Designing a minibinder against a bacterial DUF3368 domain-containing protein

The surface that the binder covered on this bacterial DUF3368 domain-containing protein was mostly helical, with loops at its edges. It mixed aliphatic and aromatic side chains with a few charged and polar ones. The binder was a 75-residue miniprotein that lay against it with its first helix.

Target sequence: MIVFDSSTLILLAKIEMLELFISDYKGRLLIPEMVRAEVCIKGKEETPLITGLIARNKIEVVKIGHGGAVKKLMEDFNIEIGEAEALFLAIQEGATAIATDDRNAIRASKFLKLEFITAIAVLIRASEKGLIDRSAAVIKLQKLQSVGRYSKAIIDDAMRQIKEG

Starting binder sequence: SSKALSGLPSPAARKKAELLLLDVFAQVMEEHPGLSPEEQYQLFKARARRRHREFRSFPDRVLRMQFREDLAAAQ

Predicted starting complex, target first:
Amino acid sequence: MIVFDSSTLILLAKIEMLELFISDYKGRLLIPEMVRAEVCIKGKEETPLITGLIARNKIEVVKIGHGGAVKKLMEDFNIEIGEAEALFLAIQEGATAIATDDRNAIRASKFLKLEFITAIAVLIRASEKGLIDRSAAVIKLQKLQSVGRYSKAIIDDAMRQIKEG
Amino acid sequence: SSKALSGLPSPAARKKAELLLLDVFAQVMEEHPGLSPEEQYQLFKARARRRHREFRSFPDRVLRMQFREDLAAAQ
């Protein structure tokens, strides 16, 4: 299974890749309750899509207590409660990966030897698999650059991978 | 960092075990604040082993040391 935090869910929704990812992935997608609360805010563009996916059991919501472990993660890795709940859920359930674009959550994942997936990695992989054509992948990468916090070096490398694959 | 878990093979393994055990500890203390430390420890050990198979092979001494470290930190 894969556990998502808010950052990657929102980014994939913004570039219209979330449903494609879910349809292609054969495993369970989990989010902690705090992530559901962060992404399902009334009036946000992404809320109807994400709420619908939850209602259809395409994204599973798991409640996690606000015990010492989540607080310890927040303190040890300088992450917010949504990222900490996602990391703890990934540890507790033995998740295949955590989907996160948060810099500190990625650092925590590396320390913990947890596999992680970013929105840009999802885009590159979809292009490699032929799930979207090259021109569509370029447009989505440009949108990801405009809405995300990727460095120019990361975007340039991703563009190269899409055009060469 | 946990002294009880220093025997585990990597920093990642130690941190994961620490977090899993701290979660069980916090739950036991919240639900059973009036039990003696020995009674709380026995619940902690049983729950840790029930929820997480990896702790079934941990010696009682290691789990007890970790429980006491968590108890000391909570006080």
């Amino acid at each position: 299974m894969i556990v998502f935090d808010s950052s990657t869910l929102i980014l994939l929704a913004k570039i219209e890749m979330l449903e494609l990812f879910i349809s292609d992935y054969k495993g369970r997608l989990l989010i902690p309750e705090m992530v559901r609360a962060e992404v399902c805010i009334k009036g946000k563009e992404e809320t109807p899509l994400i709420t619908g996916l939850i209602a259809r059991n395409k994204i599973e919501v798991v409640k996690i207590g606000h015990g010492g472990a989540v607080k310890k993660l927040m303190e040890d890795f300088n992450i917010e409660i949504g990222e900490a709940e996602a990391l703890f859920l990934a540890i507790q359930e033995g998740a295949t990966a955590i989907a996160t674009d948060d810099r500190n959550a990625i650092r925590a994942s590396k320390f913990l030897k947890l596999e992680f997936i970013t929105a840009i990695a999802v885009l590159i992989r979809a292009s490699e698999k032929g799930l979207i054509d090259r021109s569509a992948a370029v447009i989505k990468l440009q949108k990801l650059q405009s809405v995300g916090r990727y460095s120019k070096a990361i975007i340039d490398d991703a563009m190269r991978q899409i055009k060469e694959g | 960092s946990s002294k009880a878990l220093s025997g585990l093979p990597s920093p990642a393994a130690r941190k994961k075990a620490e977090l899993l055990l701290l979660d069980v500890f916090a739950q036991v203390m919240e639900e059973h604040p009036g039990l003696s430390p020995e009674e709380q420890y026995q619940l902690f050990k049983a729950r840790a082993r029930r929820r997480h198979r990896e702790f079934r092979s941990f010696p009682d001494r290691v789990l007890r040391m970790q429980f006491r470290e968590d108890l000391a930190a909570a006080q």

Every structure and every effect on binding described here came from computation, and none was measured. A script chose the substitutions, and each variant was built on the best design so far and compared with it.

Variant 1. Assuming the binder acquired lysine 16 to glutamate, its complex with the target was predicted to be far less stable. Lys16, in the first helix, had rested against the target's Ile91 and Leu112 and hydrogen bonded to the Leu112 backbone. With glutamate, the binder could not be placed reliably at all. A lysine can donate a hydrogen bond to a backbone carbonyl and a charged glutamate cannot, which may explain the loss. The starting design stayed.

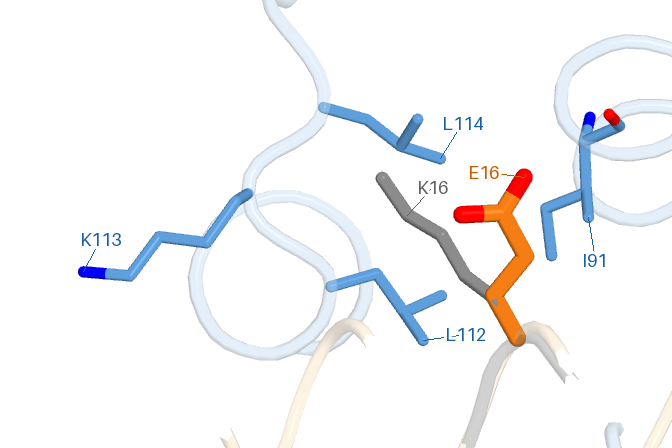
Lysine 16 to glutamate, laid onto the earlier pose near the target's Ile91 and Leu112, with the old side chain gray, the new one orange and target residues blue. These views use one predicted model apiece and draw its polar contacts as dashes; the text follows the consensus of the predictions, so the two can differ.

Variant 2. In this model, aspartate 23 to histidine appeared to leave the binder better at binding the target. Asp23 had touched only the target's Phe88, whereas histidine also reached Ile64. Elsewhere, the binder's His52 settled against the target's Gln92, and Lys16 stopped packing on Leu112. A largely neutral ring probably suited these nonpolar neighbors better than a carboxylate did. This became the best design so far.

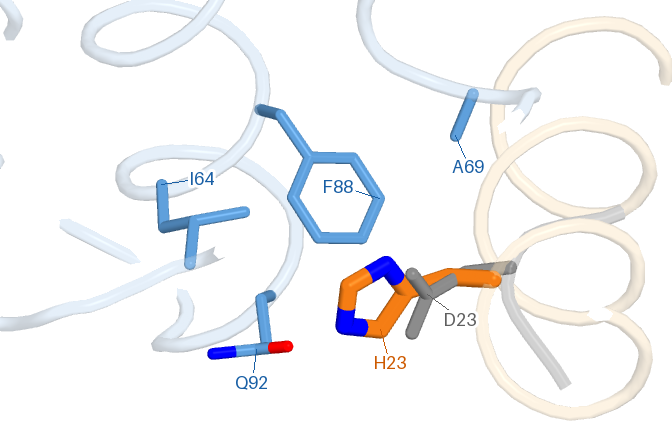
Aspartate 23 to histidine, with the target's Ile64 and Phe88.

Variant 3. What leucine 19 to phenylalanine produced was much weaker predicted binding. The binder's Leu19 had sat in the middle of the site, among the target's Ala69, Lys72, Leu73 and Phe88. Phenylalanine kept Lys72 and Leu73 and reached Phe77, but lost Ala69 and Phe88. The rigid ring apparently could not fit the space as the branched leucine had, and leucine was retained.

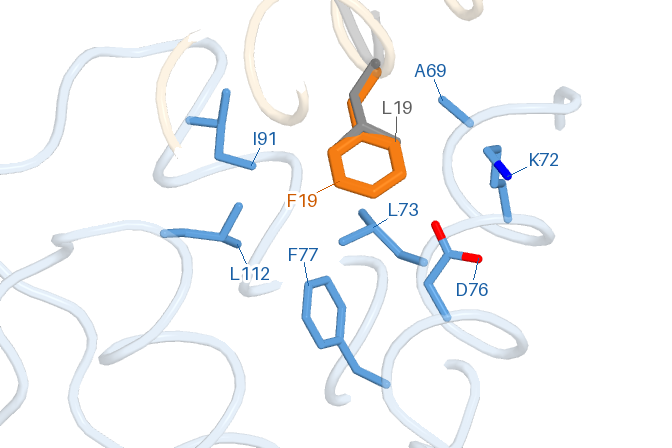
Leucine 19 to phenylalanine, with the target's Ala69, Lys72, Leu73 and Phe77.

Variant 4. With leucine 20 to tyrosine, the modelled association with the target seemed to deteriorate sharply. In the best design so far, Leu20 lay against the target's Phe88, Ile91 and Gln92, but tyrosine kept only Ile91. Other contacts shifted too, with the binder's His52 leaving Gln92 and its Lys16 trading Ile91 for Leu112. The longer side chain probably fitted poorly and disturbed its neighbors. It was not kept.

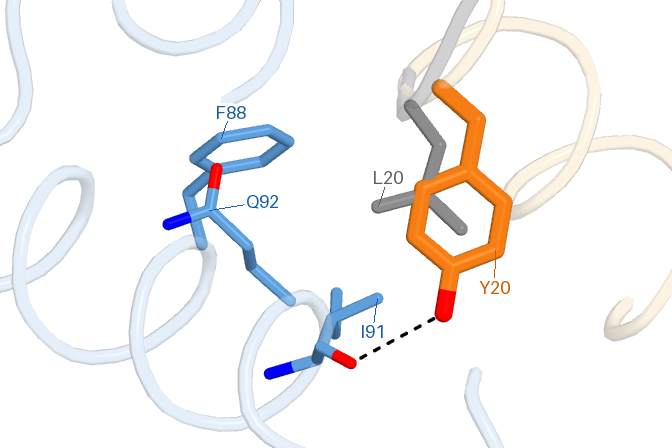
Leucine 20 to tyrosine, with the target's Phe88, Ile91 and Gln92.

Variant 5. Once the binder acquired alanine 12 to glycine, the complex was predicted to be less stable. Ala12, near the start of the first helix, had nestled against the target's Leu112 and Lys113, while glycine only grazed Phe111 and Leu112. The binder's Lys16 picked up Leu112 and Leu114, without making up the difference. Losing the methyl group likely cost both packing and helix stability, so alanine stayed.

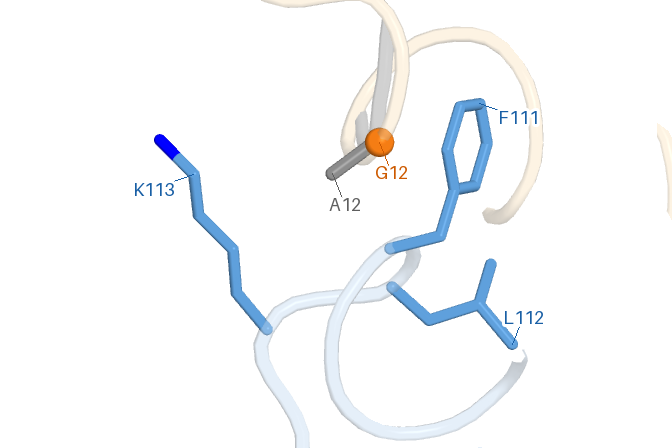
Alanine 12 to glycine, with the target's Phe111, Leu112 and Lys113.

Variant 6. In the model, lysine 15 to glutamate appeared to make the binder worse at binding the target. Lys15 had formed a salt bridge with the target's Asp76 while sitting close to the like charge of Lys72. Glutamate reversed this, pairing with Lys72 and facing Asp76, and it still touched Phe111 and Leu112. Either charge therefore met some repulsion, and the shorter glutamate may have been less comfortable beside the nonpolar residues. The substitution was dropped.

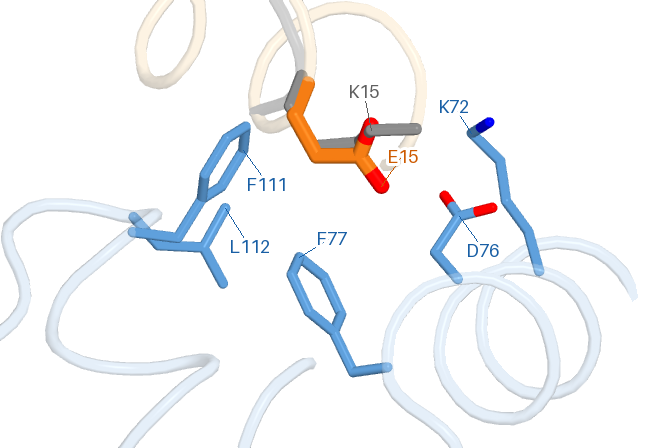
Lysine 15 to glutamate, with the target's Lys72, Asp76, Phe111 and Leu112.

Variant 7. What histidine 23 to serine produced was weaker computed binding. Serine still touched the target's Phe88 but no longer reached Ile64, and the binder's His52 came away from Gln92. The contacts were much as they had been with aspartate, which suggested that the reach of the ring mattered and that removing the charge was not enough. Histidine remained.

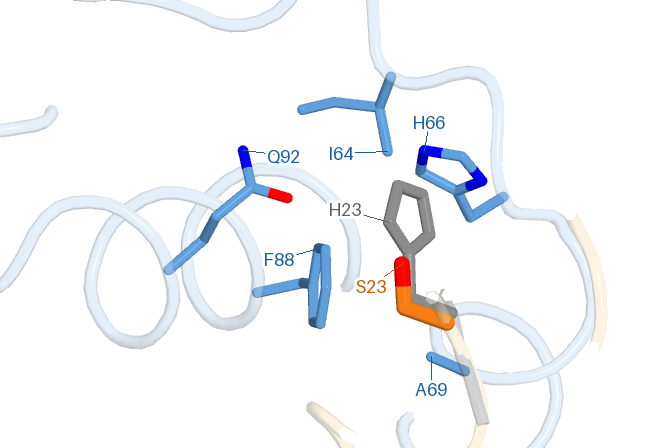
Histidine 23 to serine, with the target's Ile64 and Phe88.

Variant 8. With leucine 20 to methionine, the predicted association seemed to deteriorate, though less than with tyrosine. Methionine likewise held only the target's Ile91, losing Phe88 and Gln92, and the binder's His52 again left Gln92. A new hydrogen bond from the binder's Glu30 to the target's His66 did not compensate. The position seemed to need leucine's branched shape as well as its nonpolar character, and leucine stayed.

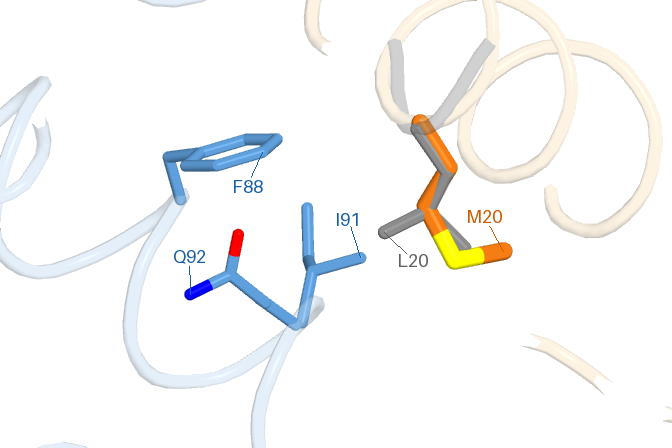
Leucine 20 to methionine, with the target's Phe88, Ile91 and Gln92.

Variant 9. Assuming the binder acquired lysine 15 to leucine, alanine 26 to aspartate and alanine 73 to arginine together, the complex was expected to be more stable. Leu15 gave up the salt bridge with the target's Asp76 but escaped the repulsion from Lys72, and it packed against Lys72, Phe77, Phe111 and Leu112. Ala26 had only brushed the target's Gly68, whereas Asp26 hydrogen bonded to its backbone. Arg73, in the binder's fourth helix, made no lasting contact with the target, just like the alanine before it. The binder's Lys16 also regained its packing on Leu112. Both the nonpolar packing and the hydrogen bond were plausible contributors, but neither was tested alone. All three substitutions were carried forward in the new best design so far.

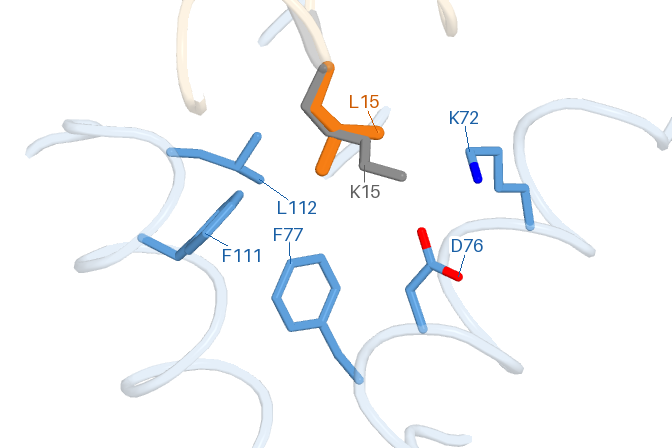
Lysine 15 to leucine, with the target's Lys72, Asp76, Phe77, Phe111 and Leu112.

Variant 10. In this model, leucine 19 to phenylalanine, aspartate 26 to histidine and glutamate 30 to tyrosine appeared to leave the binder far worse at binding. Phe19 again lost the target's Ala69 and Phe88, while the binder's Leu15 came off Lys72 and Phe77. His26 kept the backbone hydrogen bond to Gly68 and packed on Gly67 and Gly68. Tyr30 touched His66 without the hydrogen bond that Glu30 had made. Phenylalanine was the likeliest cause, given its result alone, but the other substitutions could not be judged separately. None was kept.

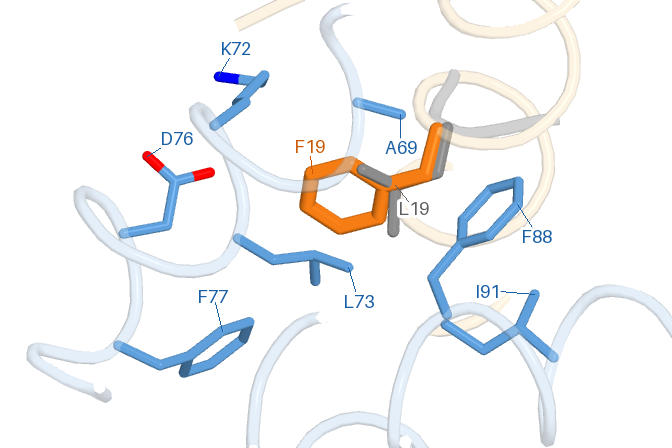
Leucine 19 to phenylalanine, with the target's Ala69, Leu73, Phe77 and Phe88.

Variant 11. What glutamate 18 to tyrosine, leucine 19 to phenylalanine and glutamine 27 to tyrosine produced together was much weaker predicted binding. Tyr18 still lay against the target's Lys72 but could not form the salt bridge that Glu18 had. Tyr27 packed on His66, which glutamine had scarcely reached. Phe19 touched only Lys72 and Leu73, and once more the binder's Leu15 lost Lys72 and Phe77, while its Pro11 left Phe111. The repeated pattern suggested that a ring at 19 upset the neighboring packing, although the lost salt bridge may have added to the cost. All were discarded.

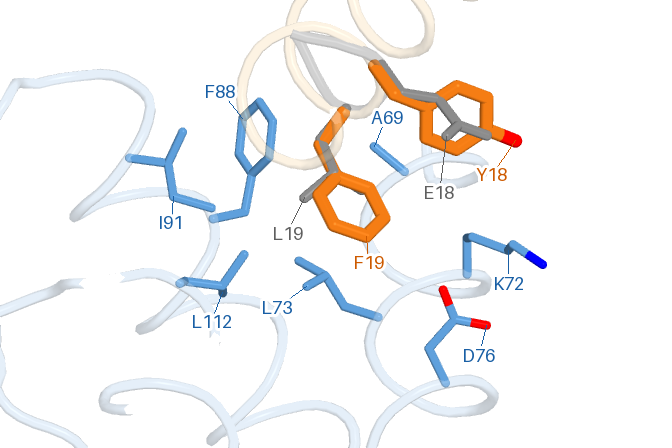
Leucine 19 to phenylalanine and glutamate 18 to tyrosine, with the target's Ala69, Lys72, Leu73 and Phe88.

Variant 12. With alanine 12 to valine, the modelled association seemed to deteriorate. Valine kept the target's Leu112 and exchanged Lys113 for Phe111, while the binder's Pro11 lost its own contact with Phe111. Valine is bulkier than alanine and less at home in a helix. Taken with the glycine result, this suggested a close fit that suited a methyl group, and alanine was retained.

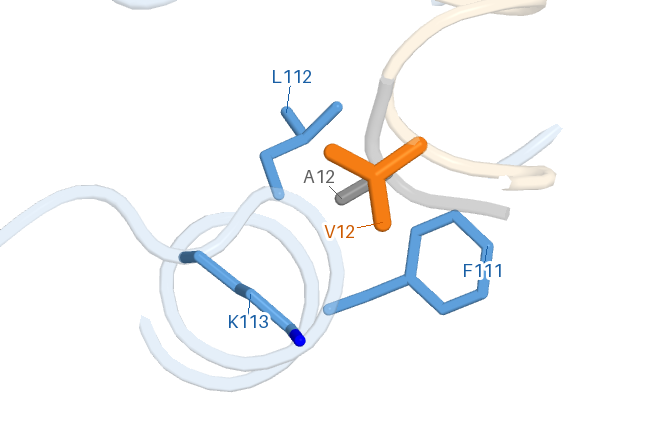
Alanine 12 to valine, with the target's Phe111, Leu112 and Lys113.

Variant 13. If the binder acquired aspartate 26 to glutamate, the complex was predicted to be about as stable as before. Glutamate preserved the hydrogen bond to the backbone of the target's Gly68, though the binder's Leu22 lost touch with Ala69. A carboxylate on either length of side chain could apparently reach that backbone. With no clear gain, Asp26 stayed.

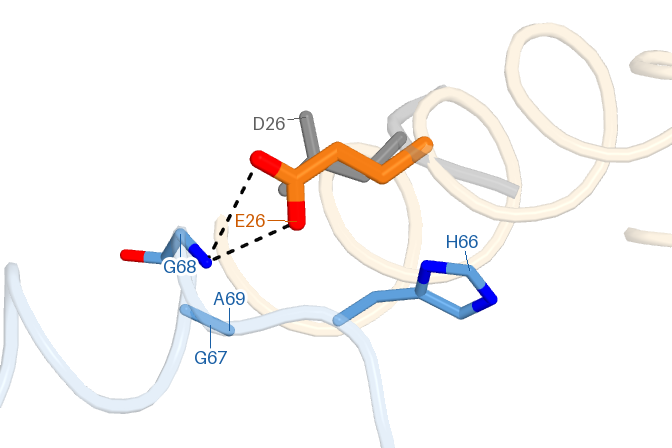
Aspartate 26 to glutamate, with the target's Gly67, Gly68 and Ala69.

Variant 14. In the model, leucine 19 to asparagine, leucine 20 to glutamate and glutamate 30 to tyrosine appeared to make the binder far worse at binding. No dependable arrangement of the complex emerged, so there were no new contacts to read. The binder's leucines had covered the target's Leu73, Phe88 and Ile91, and putting polar groups there was probably costly. The share owed to each substitution, including the one facing the target's His66, was unknown. The best design so far was unchanged.

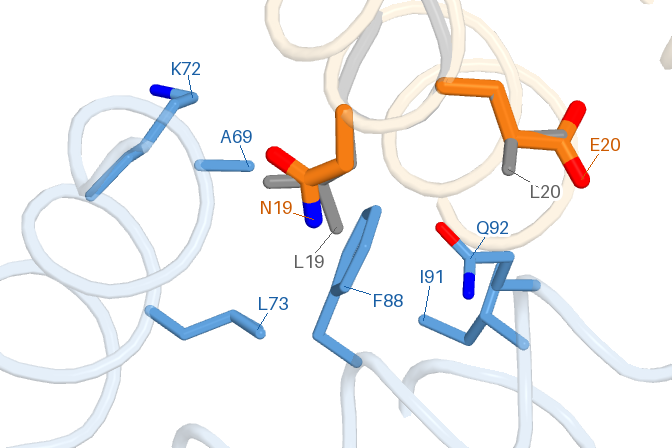
Leucine 19 to asparagine and leucine 20 to glutamate, laid onto the earlier pose near the target's Leu73, Phe88 and Ile91.

Variant 15. What leucine 15 to methionine produced was essentially unaltered predicted binding. Methionine kept the target's Phe77, Phe111 and Leu112 and touched Asp76 in place of Lys72, while the binder's Lys16 stopped packing on Leu112. Unlike position 20, this spot seemed to accept either shape of uncharged, nonpolar side chain. Leucine was kept.

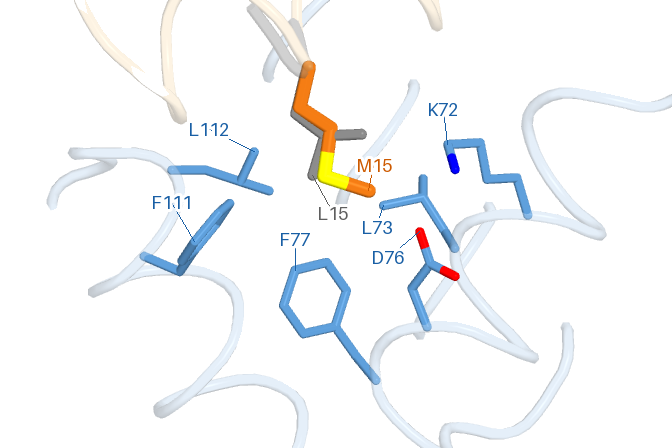
Leucine 15 to methionine, with the target's Asp76, Phe77, Phe111 and Leu112.

Variant 16. With proline 11 to lysine, alanine 12 to valine and glutamate 30 to aspartate, the computed association seemed to deteriorate greatly. Pro11 had rested on the target's Phe111, but lysine found no steady partner. Val12 touched only Leu112, and the shorter Asp30 lost both the hydrogen bond and the packing with His66. Contacts thus thinned at both ends of the site. Valine alone had cost less, so one or both of the other substitutions probably added to the loss. None was carried forward.

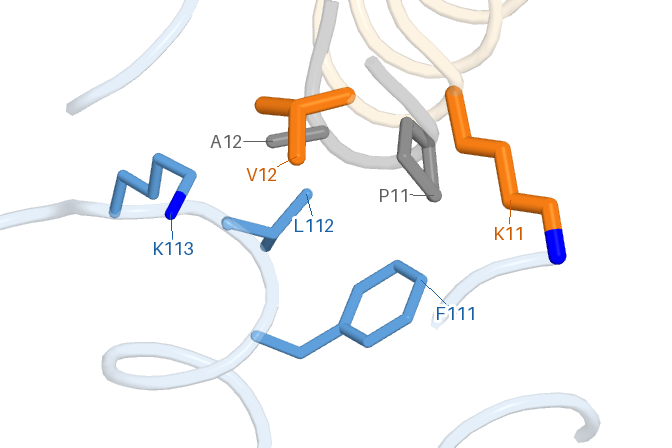
Alanine 12 to valine and proline 11 to lysine, with the target's Phe111, Leu112 and Lys113.

Variant 17. Assuming the binder acquired alanine 12 to leucine, aspartate 26 to asparagine and glutamate 30 to glutamine, the complex was predicted to be far less stable. The binder took up a different pose. Leu12 moved to the target's Asp76 and Phe111, Asn26 left Gly68 for the backbone of Ile91 and Gln92, and Gln30 left His66 for the backbone of Glu93. Crowding at 12 or the loss of the carboxylates could have prompted the move, but the contacts did not show which. This variant was set aside.

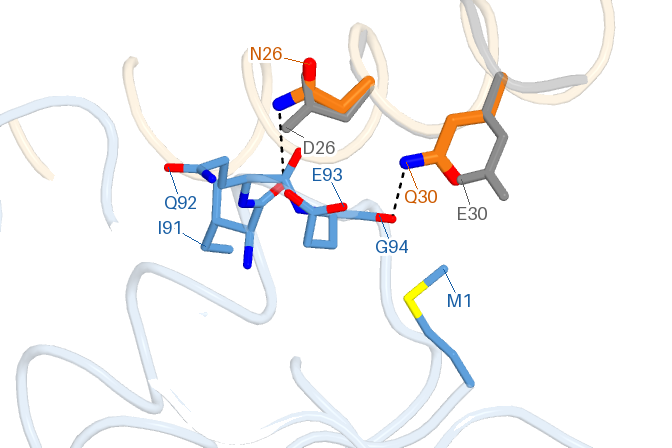
Aspartate 26 to asparagine and glutamate 30 to glutamine, with the old binder laid onto the new pose near the target's Ile91, Gln92 and Glu93.

The best design overall was variant 9, which carried lysine 15 to leucine, aspartate 23 to histidine, alanine 26 to aspartate and alanine 73 to arginine. It was predicted to bind far better than the starting design, and its interface was modelled with confidence.

Final binder sequence: SSKALSGLPSPAARLKAELLLLHVFDQVMEEHPGLSPEEQYQLFKARARRRHREFRSFPDRVLRMQFREDLARAQ

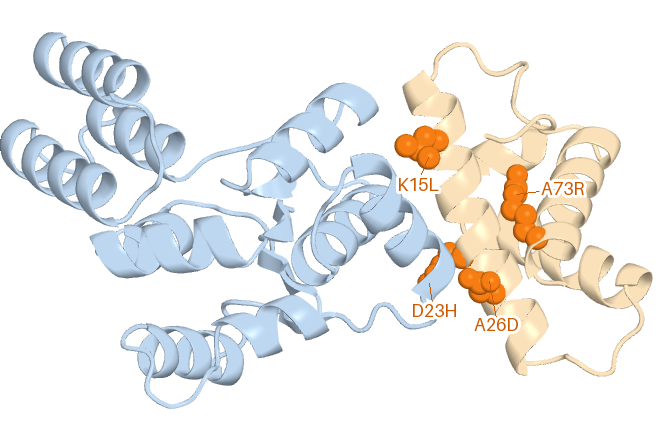
The whole final complex, with the target pale blue, the binder pale orange and the side chains that differ from the start as orange spheres.

For this target, the predictions favored a single helix with a closely fitted nonpolar center. Binder positions 19 and 20 did best as leucines, covering the target's Ala69, Leu73, Phe88 and Ile91. Position 15 accepted leucine or methionine against Phe77, Phe111 and Leu112, and position 23 did best with a histidine reaching Ile64 and Phe88. Toward the start of the helix, the predictions favored a small alanine at 12 and a lysine at 16 able to hydrogen bond to the Leu112 backbone.

Around that center, aspartate or glutamate at binder position 26 served equally against the target's Gly68 backbone. The best design also kept Pro11 on Phe111, Glu18 paired with Lys72 and Glu30 bonded to His66, though these were only ever changed in combination, so their individual worth remained uncertain. The predictions argued against aromatic rings at 19 or 20, methionine at 20, polar residues replacing that leucine pair, glutamate at 15 or 16, a short polar side chain at 23, and shrinking or enlarging the alanine at 12.